Mutating a minibinder against a Streptomyces DUF6415 protein

A tyrosine on a loop is the most distinctive residue of this site, which otherwise lies largely along helices bearing charged, polar and hydrophobic side chains. The target is a DUF6415 family natural product biosynthesis protein from an unclassified Streptomyces, and the binder has 92 residues. All structures and effects described here come from computation, not experiment.

Target sequence: MSSTRADLNTGTALVTKVLVPYNQKPGEGEIAGLVDALLSHGEFLLADVAQVPEAAAALDDWHTLATGGPEDNPMGNWNYARGLARTIRTLHRVLVSRTGDRLAFVSRPGLPPLAPERAAGHPL

Starting binder: MRVVLRENFILLRGTVGGETSTFYIPLENFAAGLVEELRDIAEELPDLTLGSEVEVSEETALRIVDLVAPPEIRENAREFVRRFYARLRRRR

Each trial mutates the baseline, meaning the best design so far, and is compared with it.

1. If the binder undergoes Glu28Pro, its complex with the target is predicted to form less readily. The loop glutamate lies against target Tyr22 and forms a salt bridge with Arg82, which proline cannot do. No reliable binding arrangement emerges, suggesting that the starting design leans on this charge pair or tolerates a stiffer loop poorly.

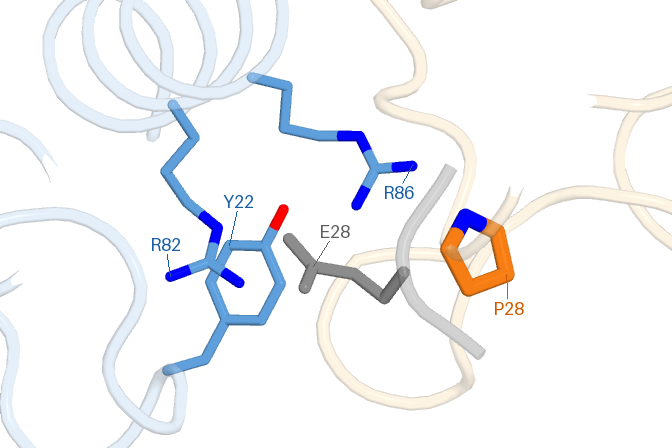
Glu28Pro near target Tyr22, Arg82 and Arg86, with the old side chain gray, the new one orange and target residues blue. Only one of the repeated predictions is pictured each time, with dashes for its possible hydrogen bonds; the description keeps to bonds found in a majority of the models.

2. With Glu72Arg + Ile73Asp, the binder is expected to hold the target more loosely. Both original loop residues rest on target Tyr22, and the isoleucine also reaches Met75 and Asn79. Reversing one charge and adding another beside these uncharged residues leaves the docking uncertain, though neither mutation can be blamed alone.

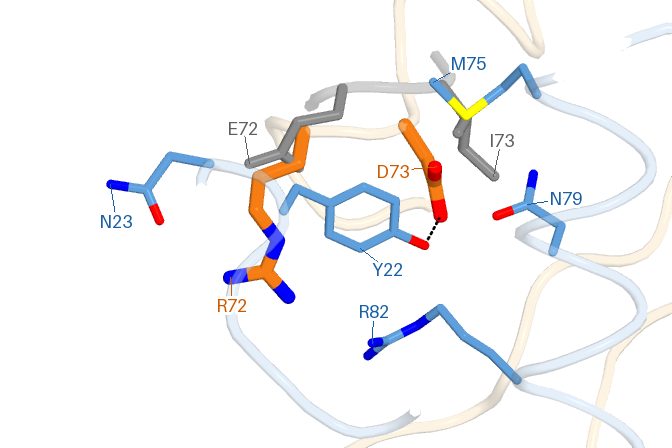
Glu72Arg + Ile73Asp near target Tyr22, Met75, Asn79 and Arg82.

3. The predicted effect of Leu11Arg is to weaken binding. This leucine, on the binder's second strand, only grazes target Thr64, yet the variant cannot be placed with confidence. So slight a contact hardly explains the result; a long, charged side chain may disturb the binder's own packing.

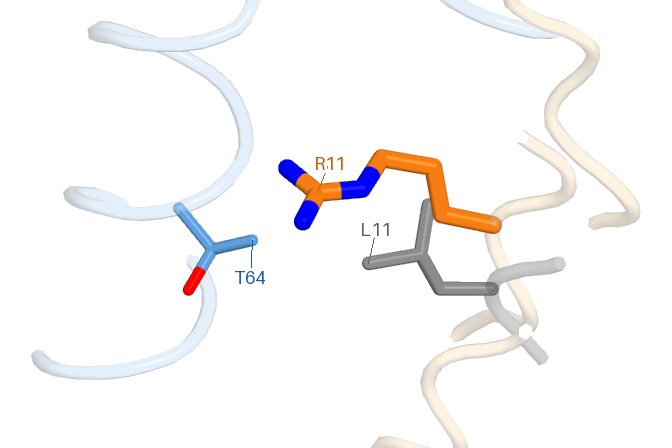
Leu11Arg beside target Thr64.

4. After Pro70Arg + Asn76Leu, the complex is predicted to assemble less readily. The binder's loop proline sits against target Tyr22, while the asparagine, in its third helix, brushes Met75. The variant finds no dependable position. Losing a rigid ring against the tyrosine is a possible cause, but the mutations are not separated.

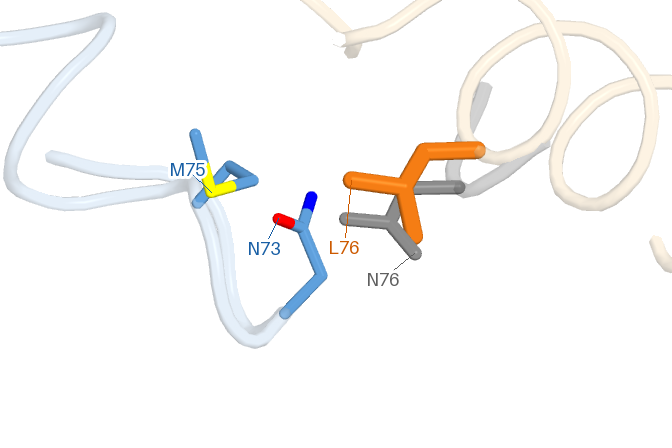
Asn76Leu near target Asn73 and Met75.

5. For Phe9Lys + Tyr24Arg, the prediction is looser binding. The binder's loop phenylalanine covers target Asp61, Thr64 and Leu65, and its third-strand tyrosine meets Leu65 and Tyr80. Flexible cations probably suit this partly hydrophobic surface less well than aromatic rings, and no convincing complex results.

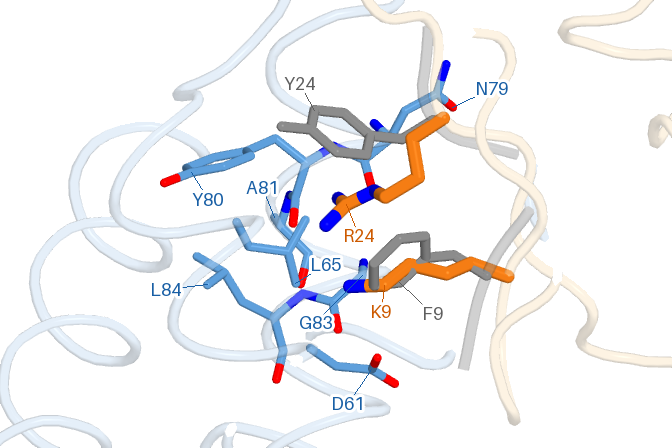
Phe9Lys + Tyr24Arg, overlaid on the baseline pose, near target Asp61, Leu65 and Tyr80.

6. Val4Leu + Arg6Gly + Phe9Ile + Glu28Pro is predicted to strengthen binding. On the binder's first strand, Leu4 now just reaches target Thr64. Gly6 gives up the arginine's salt bridging to target Asp60 and Asp61, Ile9 keeps the hydrophobic contact with Leu65, and Pro28 trades Tyr22 and Arg82 for a light touch on Arg86. Binder Glu7 newly settles on target Ala57 and hydrogen-bonds to the backbone of Ala58, perhaps because the neighbouring loop is freer. No single mutation can take the credit, but the proline that fared badly alone is acceptable in this company. All four enter the baseline.

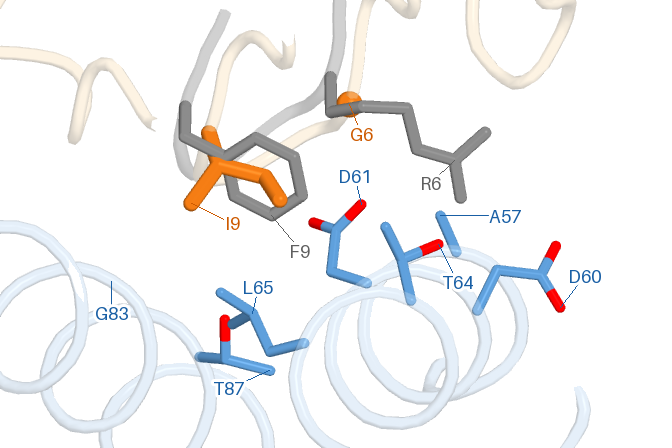
Arg6Gly and Phe9Ile near target Ala57, Asp60, Asp61, Thr64 and Leu65.

7. If the binder acquires Thr22Ile, the modelled complex forms far less readily. The threonine, on the third strand, makes only marginal contact with target Glu71, and the variant has no trustworthy placement. A larger, nonpolar group may sit poorly beside that carboxylate, although the contact alone does not account for so large a loss.

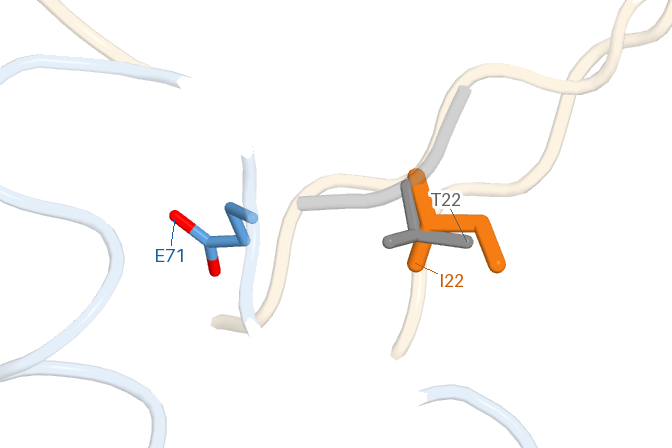
Thr22Ile, overlaid on the baseline pose, beside target Glu71.

8. With Ile9Lys + Glu72Ile, predicted binding is much looser. These binder loop residues contact target Leu65 and Tyr22 respectively, and after mutation the docking is unresolved. Lysine at position 9 again accompanies a loss, consistent with Leu65 preferring a nonpolar partner, but it is never tested alone.

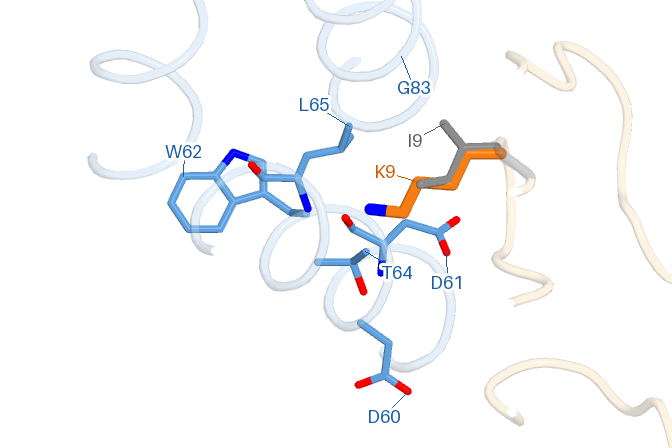
Ile9Lys, overlaid on the baseline pose, near target Asp61, Thr64 and Leu65.

9. What Leu50Val does to predicted binding is weaken it. Neither side chain at this binder loop position has a lasting contact with the target. The interface therefore offers no explanation, and any effect is presumably indirect.

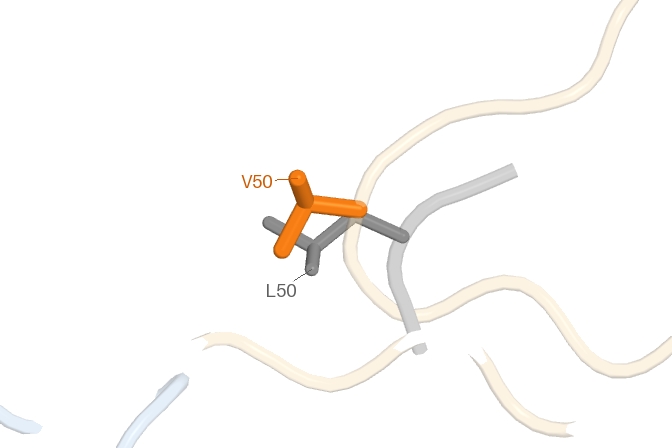
Leu50Val, with no target residue near enough to be drawn.

10. Given Leu27Ile + Leu50Val, the complex is expected to form less readily. Binder loop residue 27 keeps its backbone hydrogen bond to target Arg86, residue 50 stays clear of the target, and binder Leu4 packs more closely on Thr64. Since Leu50Val is unfavourable by itself, the loss cannot be assigned to Leu27Ile.

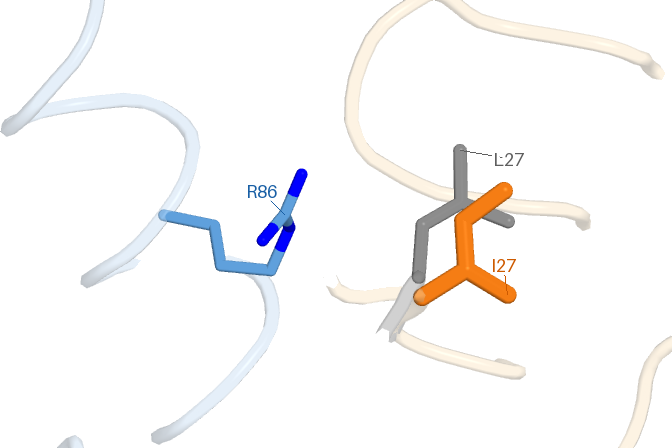
Leu27Ile beside target Arg86.

11. As for Leu27Ile + Ala31Ser, the binder is predicted to grip the target far more loosely. In the baseline, the backbone of Leu27 bonds to target Arg86, while Ala31 makes no sustained contact. The variant cannot be positioned reliably. Because Ile27 keeps that bond in the preceding trial, the serine or the combination may be unsettling the binder loop.

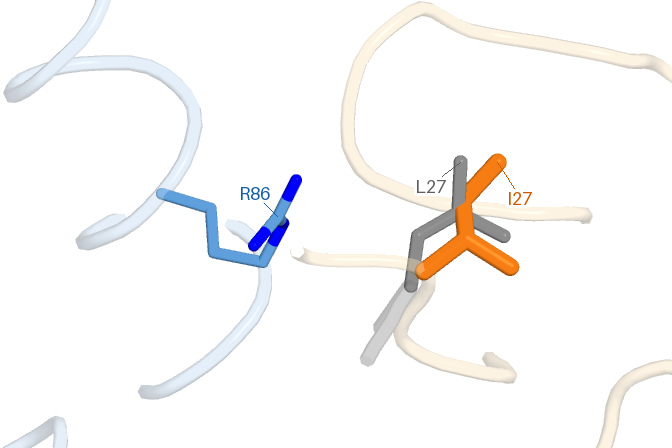
Leu27Ile, overlaid on the baseline pose, beside target Arg86.

12. Leu4Val + Asn8Tyr + Phe23Tyr + Pro28Val sharply weakens computed binding. Binder Leu4, Phe23 and Pro28 touch the target only lightly. The loop residue Asn8, however, hydrogen-bonds to target Asp61, Thr90 and, through the backbone, Arg86, while nestling against Arg86 and Thr87. A bulky tyrosine is unlikely to reproduce this network, making it the leading but unproven suspect for the lack of a credible complex.

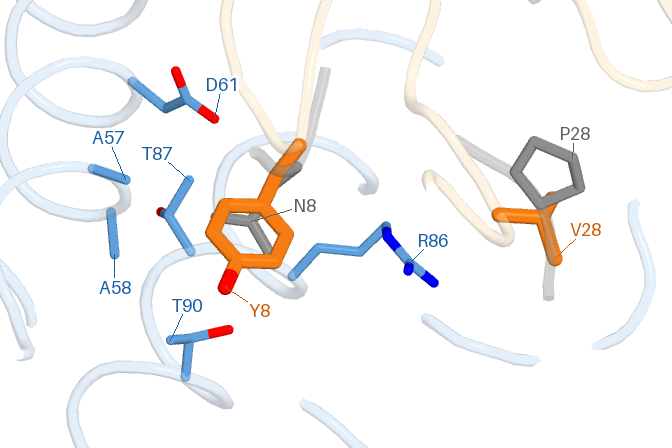
Asn8Tyr and Pro28Val near target Asp61, Arg86, Thr87 and Thr90.

13. If the binder undergoes Leu27Asp + Ile73Ser, the complex is predicted to form more readily. Asp27 exchanges the backbone bond to target Arg86 for packing and a salt bridge with Arg82, restoring an acidic partner that the arginine lost with binder Glu28. The small Ser73 withdraws from target Met75 and Asn79 and only skims Tyr22. Binder Tyr24 gains a backbone hydrogen bond to Asn79, binder Pro26 shifts from Arg82 to Tyr22, and binder Pro70 leaves Tyr22. The charge pair is a plausible contributor, though it is not isolated. Both mutations are carried forward.

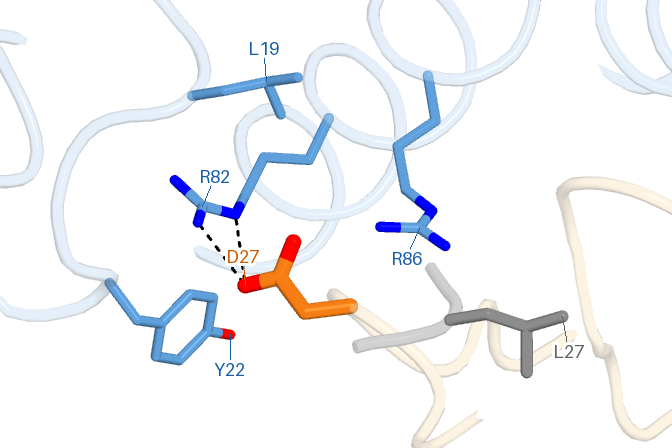
Leu27Asp near target Tyr22, Arg82 and Arg86.

14. With Glu7Lys + Leu11Ile, the expected association is much looser. The binder's loop glutamate rests on target Ala57 and hydrogen-bonds to the backbone of Ala58, whereas Leu11 scarcely meets Thr64. Lysine might seem attractive, since Glu7 lies near the like charge of target Asp61, yet no well-defined complex appears. The glutamate's hydrogen bonding may outweigh that repulsion, or the strand substitution may be responsible.

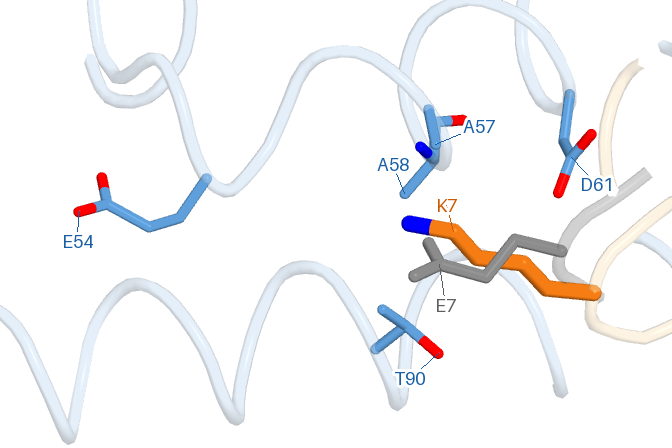
Glu7Lys, overlaid on the baseline pose, near target Ala57, Ala58 and Asp61.

15. The modelled effect of Asn8Asp + Phe30Gly is to weaken binding greatly. Aspartate keeps the shape of binder Asn8 but loses its side-chain hydrogen-bond donor and brings negative charge to target Asp61. Glycine removes a loop ring that lies on target Arg86. Either change could explain why the binder can no longer be docked with confidence.

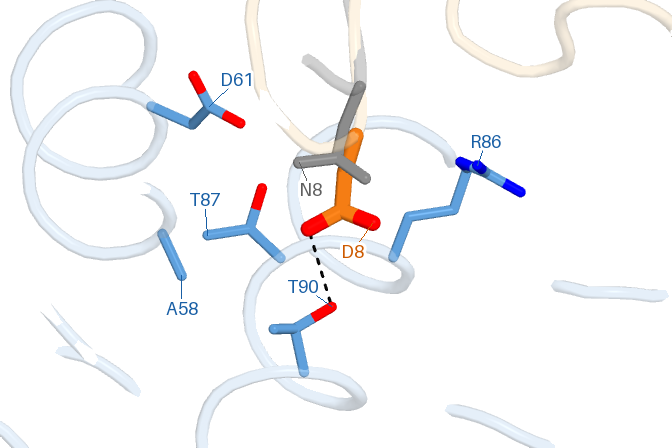
Asn8Asp near target Asp61, Arg86, Thr87 and Thr90.

16. After Asn29Pro, the complex is predicted to form more readily. This binder loop position has no persistent target contact before or after. Elsewhere, binder Ser73 closes on target Tyr22 and binder Ile9 leaves Gly83. These shifts do not clearly explain the gain, but proline may steady the loop carrying Asp27. The mutation joins the baseline.

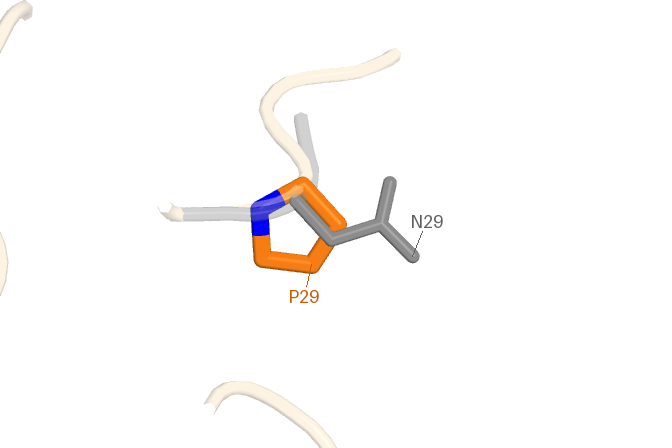
Asn29Pro, with no target residue within drawing range.

17. With Tyr24Arg alone, the binder is predicted to bind far more loosely. Arginine preserves the hydrogen bonds to target Gly69, Glu71 and Asn79, and the packing on Leu65, Glu71 and Tyr80. It loses the tyrosine's packing against Gly69, Pro70 and Asn79, and binder Pro26 loses its backbone bond to target Arg86. The flat ring apparently fills this recess in a way that a slender, charged chain cannot.

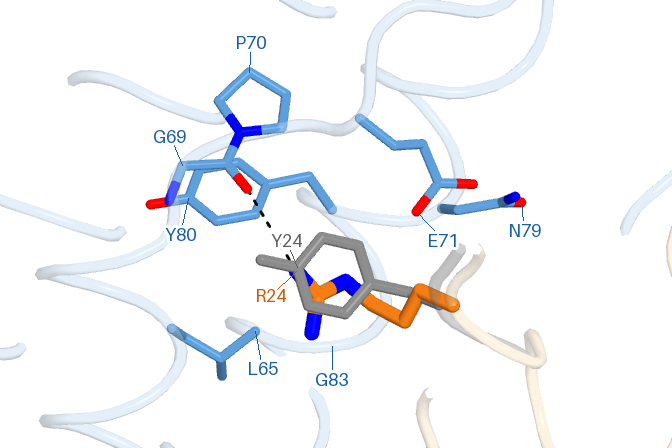
Tyr24Arg among target Leu65, Gly69, Pro70, Glu71, Asn79 and Tyr80.

18. What Ser73Ile does to computed binding is weaken it. The restored loop isoleucine adds target Met75 and Asn79 to its contact with Tyr22, while binder Pro26 regains Arg82 and binder Pro70 regains Tyr22. However, binder Tyr24 stops packing on Asn79, and binder Pro28 on Arg86. The extra bulk seems to displace more valuable contacts, so serine is retained.

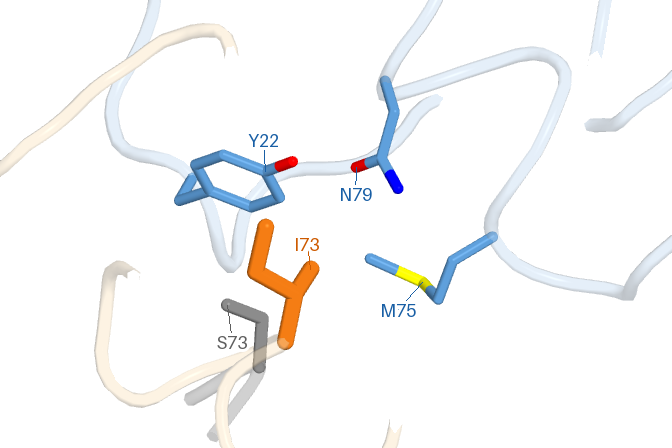
Ser73Ile near target Tyr22, Met75 and Asn79.

The best design is that of trial 16, carrying Val4Leu + Arg6Gly + Phe9Ile + Leu27Asp + Glu28Pro + Asn29Pro + Ile73Ser. It is predicted to bind far better than the starting binder, and its interface is modelled with confidence.

Final binder: MRVLLGENIILLRGTVGGETSTFYIPDPPFAAGLVEELRDIAEELPDLTLGSEVEVSEETALRIVDLVAPPESRENAREFVRRFYARLRRRR

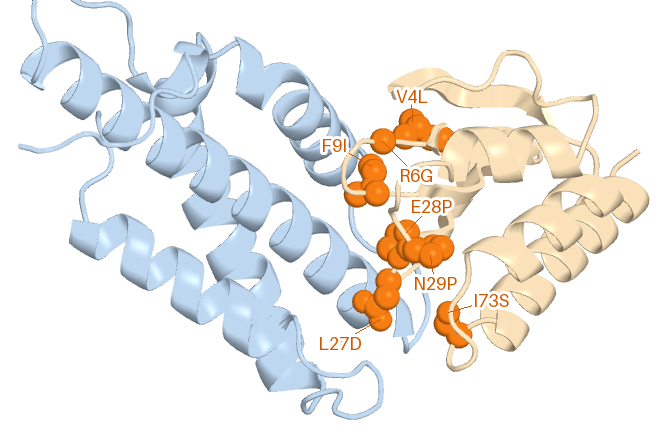
The final complex, with the target pale blue, the binder pale orange and side chains that differ from the start as orange spheres.

Against this target, the predictions favour an aromatic ring at binder position 24, seated between target Leu65, Tyr80 and the loop from Gly69 to Glu71, with binder Phe23 alongside on Glu71. They also favour Asn8 as a compact, neutral bridge between target Asp61 and Thr90, flanked by Glu7 at target Ala57 and Ala58 and by a hydrophobic residue 9 on Leu65, although these preferences rest on combined mutations.

The target's arginines are best met by an acidic binder residue 27 for Arg82, and by the Pro26 backbone and Pro28 ring for Arg86, with proline at 29 as indirect support. Target Tyr22 is covered by binder Pro26, Glu72 and a small residue 73. The predictions argue against arginine at binder positions 11 and 24, isoleucine at 22 and 73, valine at 50 and, less certainly, lysine at 7 or 9 and tyrosine or aspartate at 8.